Side-chain replacements in a nanobody against an acyl carrier protein

The target was an acyl carrier protein from Novosphingobium sp. B1: MTLPDYITRYLRNPLICPRQDRITDPLATWSDLGMHDGARDLARWEIAMLIEDETGCPMIADDVIEKWETLADVAEAAMWFEGVVV

The starting nanobody, numbered sequentially along its chain, was: QVQLVESGGGLVQAGGSLRLSCAASGSTFIIRIVGWYRQAPGKQRELVAVIKSDGGTKYADSVEGRSTISSDNAKNTVYLQLSSLKPEDTAVYYCNALIILLGPVDTLGDYWGQGTQVTVSS

The predicted pose of the binder on its target:
Amino acid sequence: MTLPDYITRYLRNPLICPRQDRITDPLATWSDLGMHDGARDLARWEIAMLIEDETGCPMIADDVIEKWETLADVAEAAMWFEGVVV
Amino acid sequence: QVQLVESGGGLVQAGGSLRLSCAASGSTFIIRIVGWYRQAPGKQRELVAVIKSDGGTKYADSVEGRSTISSDNAKNTVYLQLSSLKPEDTAVYYCNALIILLGPVDTLGDYWGQGTQVTVSS
């Protein structure tokens, strides 16, 4: 499962994601990426906004976003929303 | 060093409105993203709204259509306007910001305000 380029560009900022060696691991959690504790909620929401902006989809519900714990969860969500928007 | 200070909380009747402010002050910094959280007694803290430095915003389902997050970059201040307030909006509201401290090496810091109480009576 692969992340879209616009999400990978977000993660390739070492200020956001200190563990750059982990951005290709689908099982990496926000903690595994080295994110600050406060940044994890904001990262999920920011990624949701990136998906919304790129796909043009309706606003992603916060109970969906809250379940994203790994990069695989994000990749699956992005693929789903890309498939919904024609 | 950066400090965040919330203001604008208080007691308001159901159906009323409040504007919360989060002002950042300190050394040379860039605000990357600001989030407003709230925590009611005995509940987990929940994210309510975010605003990115580029102006992008997103809201929790529970406040969508009843809230507006905005920024005044000249004042390093972020606002959360809450309207059509309900008793379930009663909580301590916190601002949280990810801020880049500018220096020989830029660093990202996680900053929290002290919280401001919002109480909505019926």

All structures and outcomes here were computed, and none was confirmed by experiment.

The first round made the replacement D110N in the binder's CDR3, and predicted affinity increased. The aspartate had rested against target H36 and hydrogen-bonded to the backbone of G38, whereas the asparagine only grazed this region. Binder L108 lost its backbone hydrogen bond to H36, but binder D106 reached target L15, and binder W112 gained contact and a hydrogen bond with target D37. Removing a negative charge near D37 probably helped. This variant became the incumbent, the design to beat.

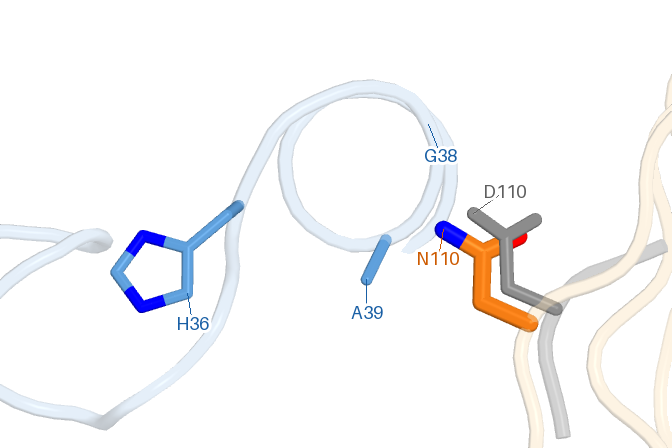
D110N beside target H36, G38 and A39, with the old side chain in gray, the new one in orange and target residues in blue. Here and below, any dashes link polar atoms that lie close in one sampled model; a bond that most other predictions lack is treated as absent in the text.

With Y59I in CDR2, predicted binding was essentially unchanged. The tyrosine had only brushed target W45, M59 and D62, and the isoleucine stayed similarly peripheral to W45 and M59. The incumbent was kept.

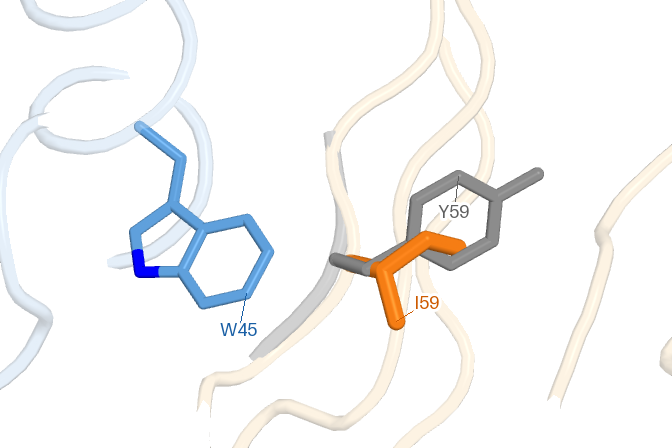
Y59I near target W45.

K52R, also in CDR2, ranked far worse. The lysine had lain against target E46 and M49, forming a salt bridge with E46. Arginine kept both contacts but not the bridge, and the contacts of binder D106 and W112 disappeared. Despite the conserved charge, its bulkier tip may have shifted the fit.

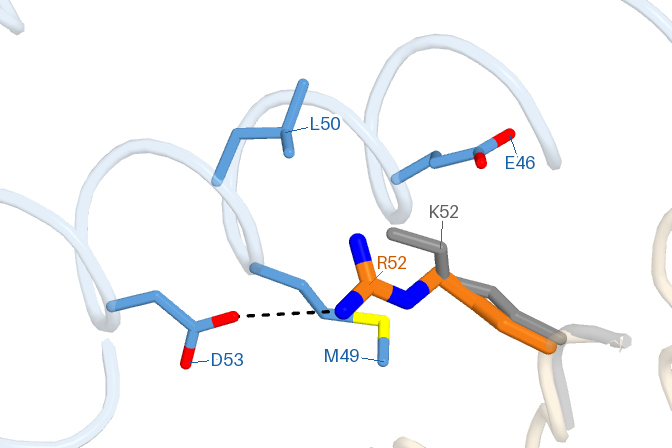
K52R among target E46, M49, L50 and D53.

L108A in CDR3 was predicted to strengthen binding. Alanine touched target L15 just as leucine had, while binder N110 gained contact with target A39 and a hydrogen bond to its backbone. The smaller side chain may have let the loop settle closer. L108A joined D110N in the incumbent.

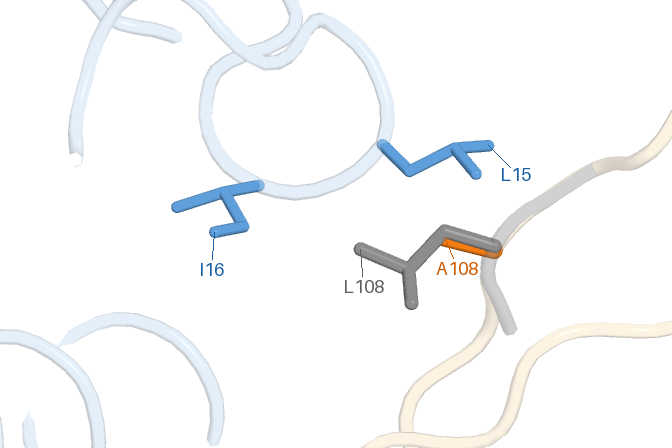
L108A beside target L15 and I16.

The next round tried L98S in CDR3, and predicted binding improved. Leucine had pressed against target A39 and L42, which serine scarcely reached. Binder N96 now met target G38, although binder N110 lost its hydrogen bond to A39. Giving up hydrophobic contact is usually costly, so the contacts explain this poorly; less bulk may have allowed a closer approach to the target helix. L98S was carried forward.

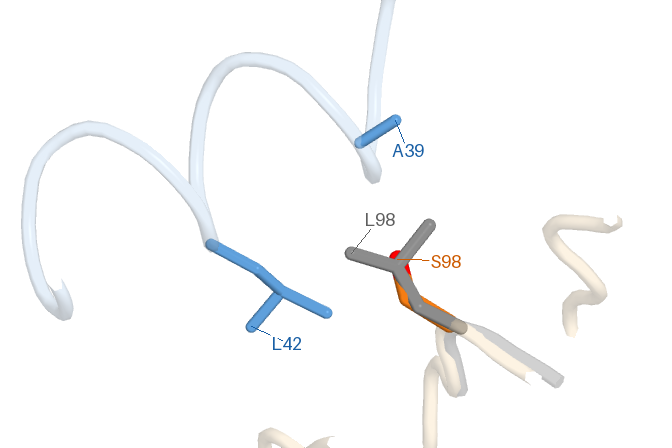
L98S beside target A39 and L42.

I33L in CDR1 ranked worse. Both isomers sat against target L42 and E46, and binder D61 gained contact with target D62. Bringing those acids together may have been unfavorable, or isoleucine's branching near the backbone may have fitted better, but the contacts gave no clear cause.

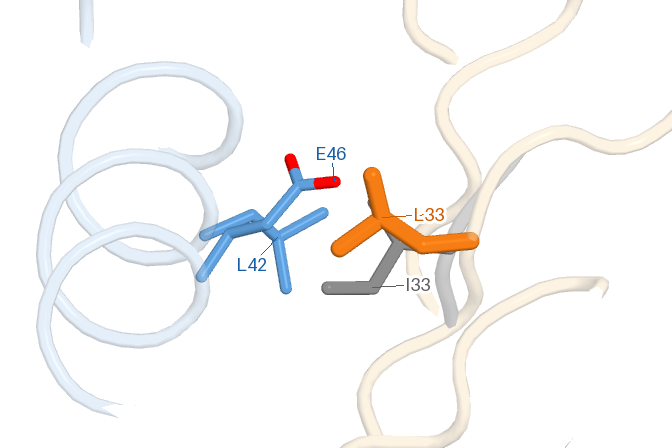
I33L beside target L42 and E46.

G35I in CDR1 made the design much less likely to bind, by the model. The glycine had been just within reach of target L42, and with isoleucine no reliable complex was predicted. There was probably no room for a branched side chain here.

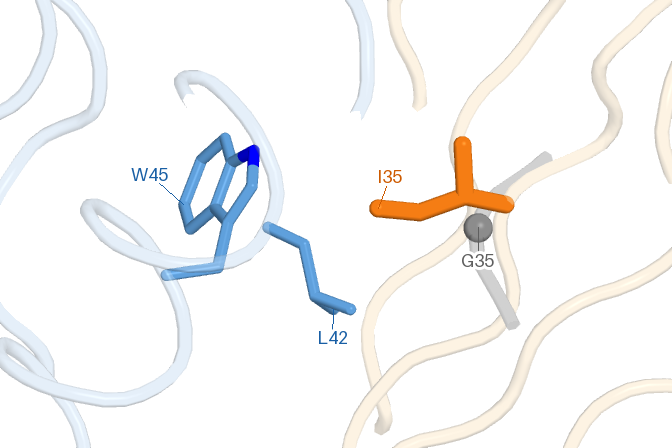
G35I near target L42 and W45.

Predicted affinity decreased with R32Y in CDR1. The arginine had leaned on target I16 and formed a salt bridge with E46. Tyrosine touched both and hydrogen-bonded to E46, while binder K52 picked up a salt bridge to that glutamate. These gains apparently did not make up for the arginine's charge pairing.

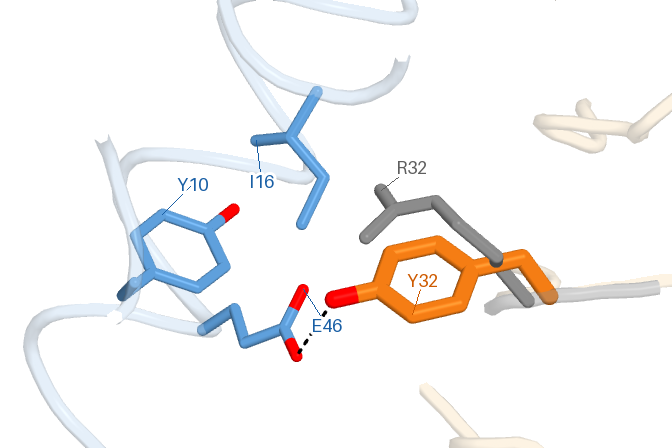
R32Y among target Y10, I16 and E46.

V34T in CDR1 ranked about the same, so the incumbent stayed. Valine and threonine are similar in shape, and each made only marginal contact with target L42, which probably left the new hydroxyl little to influence.

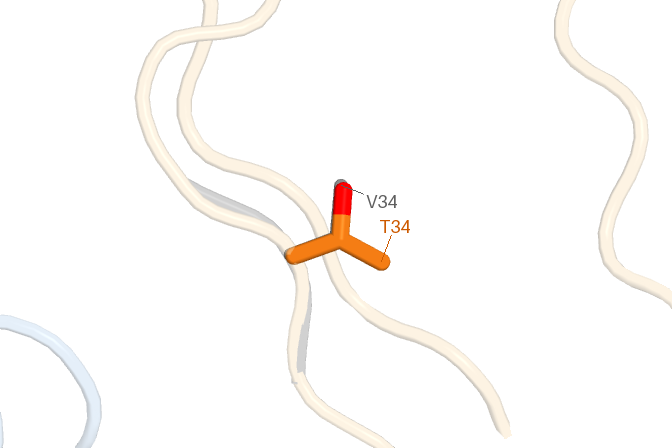
V34T, with no target residue close enough to be drawn.

K58F in CDR2 was predicted to weaken binding greatly. The lysine had stretched along target W45 and M49, ending in a salt bridge with E52 and a hydrogen bond to the backbone of I60. The phenylalanine variant could not be placed with confidence. A ring can offer hydrophobic surface, but it cannot make either polar interaction.

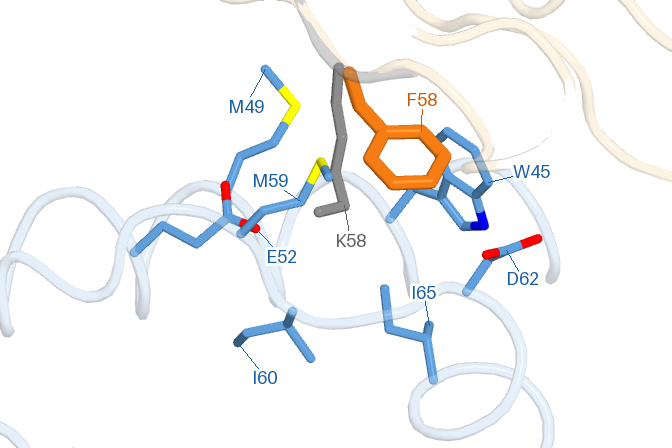
K58F, laid onto the incumbent's pose, with target W45, M49, E52 and I60 among the residues drawn.

K58S, at the same position, also ranked far worse and gave no dependable binding geometry. Serine is polar, but uncharged and probably too short to cover target W45 and M49 or reach E52. Together, the two replacements suggested that this site needed lysine's combination of a long nonpolar stem and a positive tip.

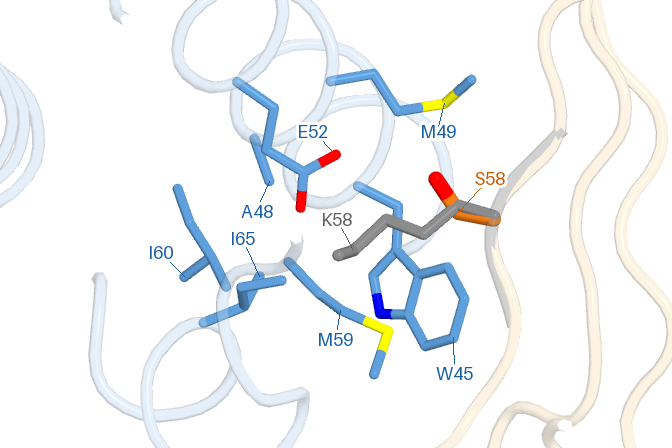
K58S, laid onto the incumbent's pose, with target W45, M49, E52 and I60 among the residues drawn.

A97M in CDR3 reduced predicted binding. Alanine had lightly touched target L42, yet the longer methionine found no consistent partner on the target. Binder N96 lost target G38, and binder D61 met target D62. The added bulk may have disturbed the base of the loop.

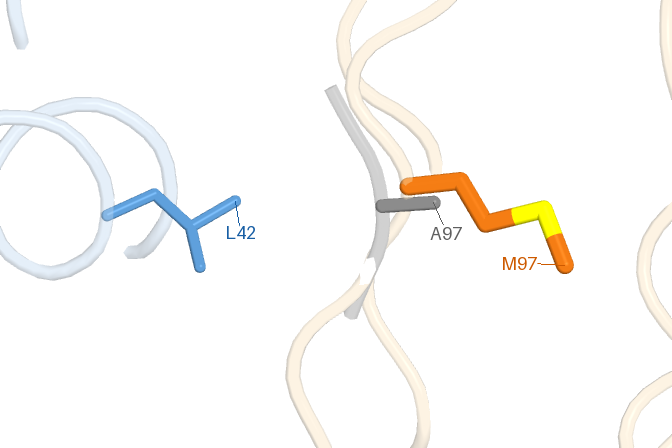
A97M near target L42.

With V50E in CDR2, predicted affinity decreased sharply. Valine had sat against target W45, and the glutamate variant yielded no trustworthy pose. Placing a carboxylate against that ring, close to target E46, would probably sacrifice hydrophobic contact and add repulsion.

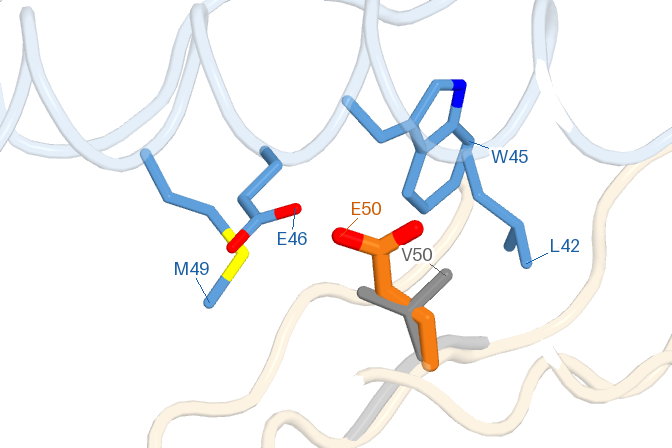
V50E, laid onto the incumbent's pose, among target L42, W45, E46 and M49.

N96Q in CDR3 ranked far worse. Glutamine kept the asparagine's contact with target G38 and added L42, while binder D61 gained contact and a hydrogen bond with target D62. However, the hydrogen bonds from binder Y37 to target D41 and from binder W112 to target D37 vanished, as did the contact of binder N110 with target A39. One extra methylene seemingly wedged this region apart.

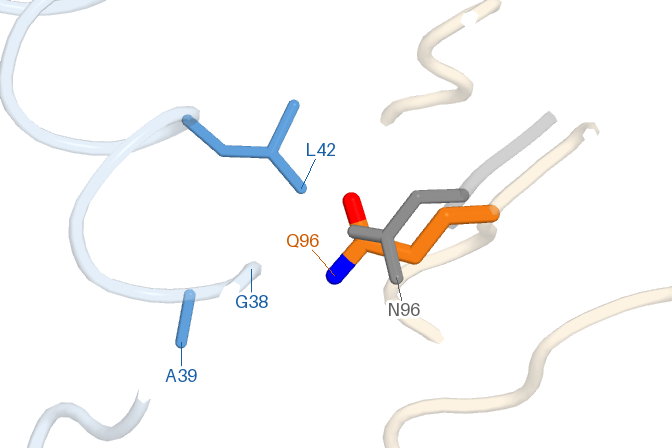
N96Q beside target G38, A39 and L42.

N110E in CDR3 greatly reduced predicted binding. The asparagine had rested on target A39, whereas glutamate touched G38 and hydrogen-bonded to the backbones of both. Binder D61 met target D62, but binder N96 lost target G38 and binder W112 left target D37 altogether. As with the original aspartate, an acid here seemed to cost the W112 interaction more than its own hydrogen bonds repaid.

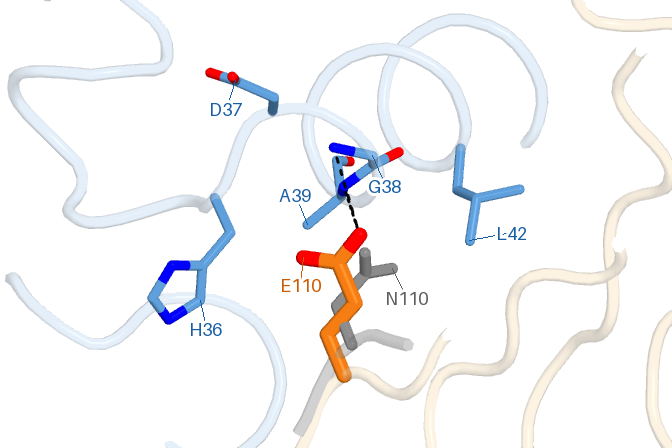
N110E among target H36, D37, G38, A39 and L42.

R32P in CDR1 left the design less likely to bind, by the model. Proline made no lasting contact with the target, giving up the arginine's hold on I16 and E46. Binder K52 again formed a salt bridge with E46, and again this was not enough. As with tyrosine, the missing positive charge was a plausible cause.

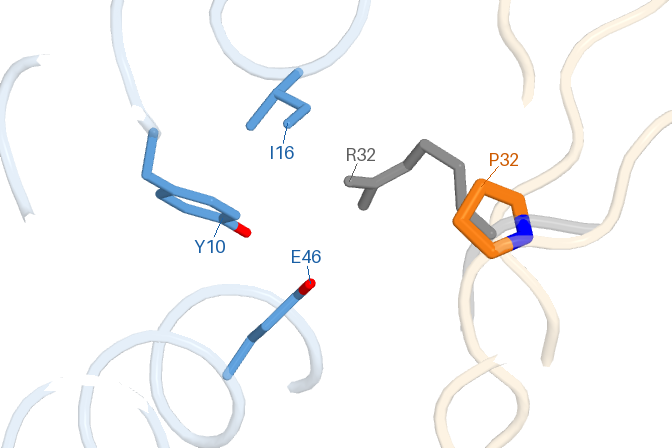
R32P near target Y10, I16 and E46.

I33F in CDR1 was predicted to weaken binding severely. Isoleucine had fitted against target L42 and E46, while phenylalanine left the complex without a credible pose. Taken with the milder loss from leucine, this suggested a tight site that was sensitive to both shape and size.

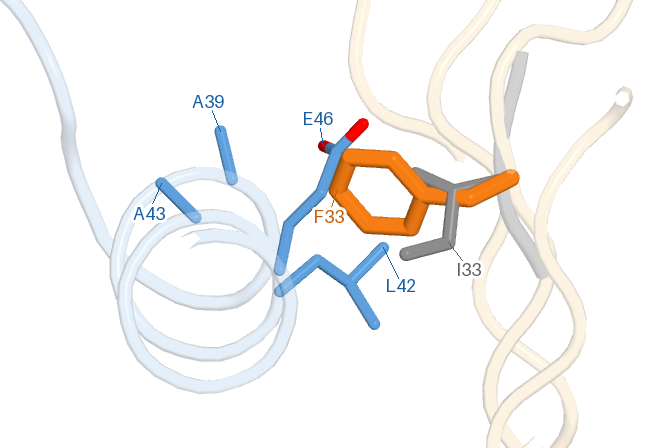
I33F, laid onto the incumbent's pose, among target A39, L42, A43 and E46.

The best design combined D110N, L108A and L98S, ranked far better than the start, and had a confidently predicted interface. Its sequence was: QVQLVESGGGLVQAGGSLRLSCAASGSTFIIRIVGWYRQAPGKQRELVAVIKSDGGTKYADSVEGRSTISSDNAKNTVYLQLSSLKPEDTAVYYCNASIILLGPVDTAGNYWGQGTQVTVSS

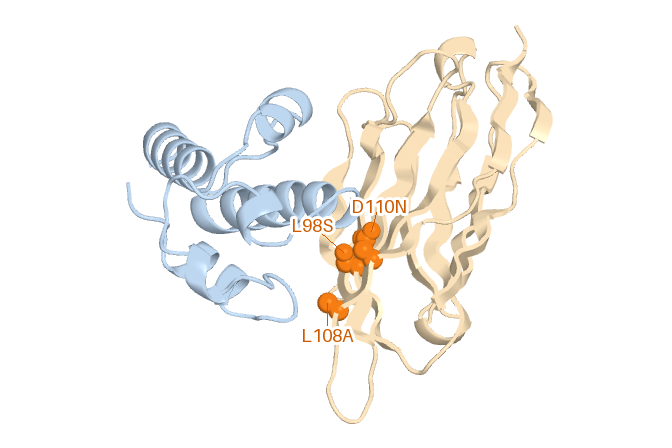
The whole final complex, with the target in pale blue, the binder in pale orange and the side chains that differ from the start as orange spheres.

Overall, the predictions favored a binder that covered the target's hydrophobic L42, W45 and M49 and paired with the acids around them. Binder I33, L47 and V50 supplied nonpolar contact, with isoleucine preferred at position 33 and glutamate poorly tolerated at 50. Long, positive side chains were favored at R32, facing target E46, and at K58, facing target E52 and the I60 backbone, while lysine outdid arginine at position 52. Binder Y37 and W112, never themselves replaced, provided hydrogen bonds to target D41 and D37.

In CDR3, the predictions favored small or neutral residues: N96 against target G38, S98 near A39 and L42, A108 against L15, and N110 against A39. They disfavored an acid at binder position 110, extra bulk at 33, 35, 96 and 97, and loss of the positive charge at 32 or 58. The peripheral positions 34 and 59 tolerated the replacements tried, but offered no predicted gain.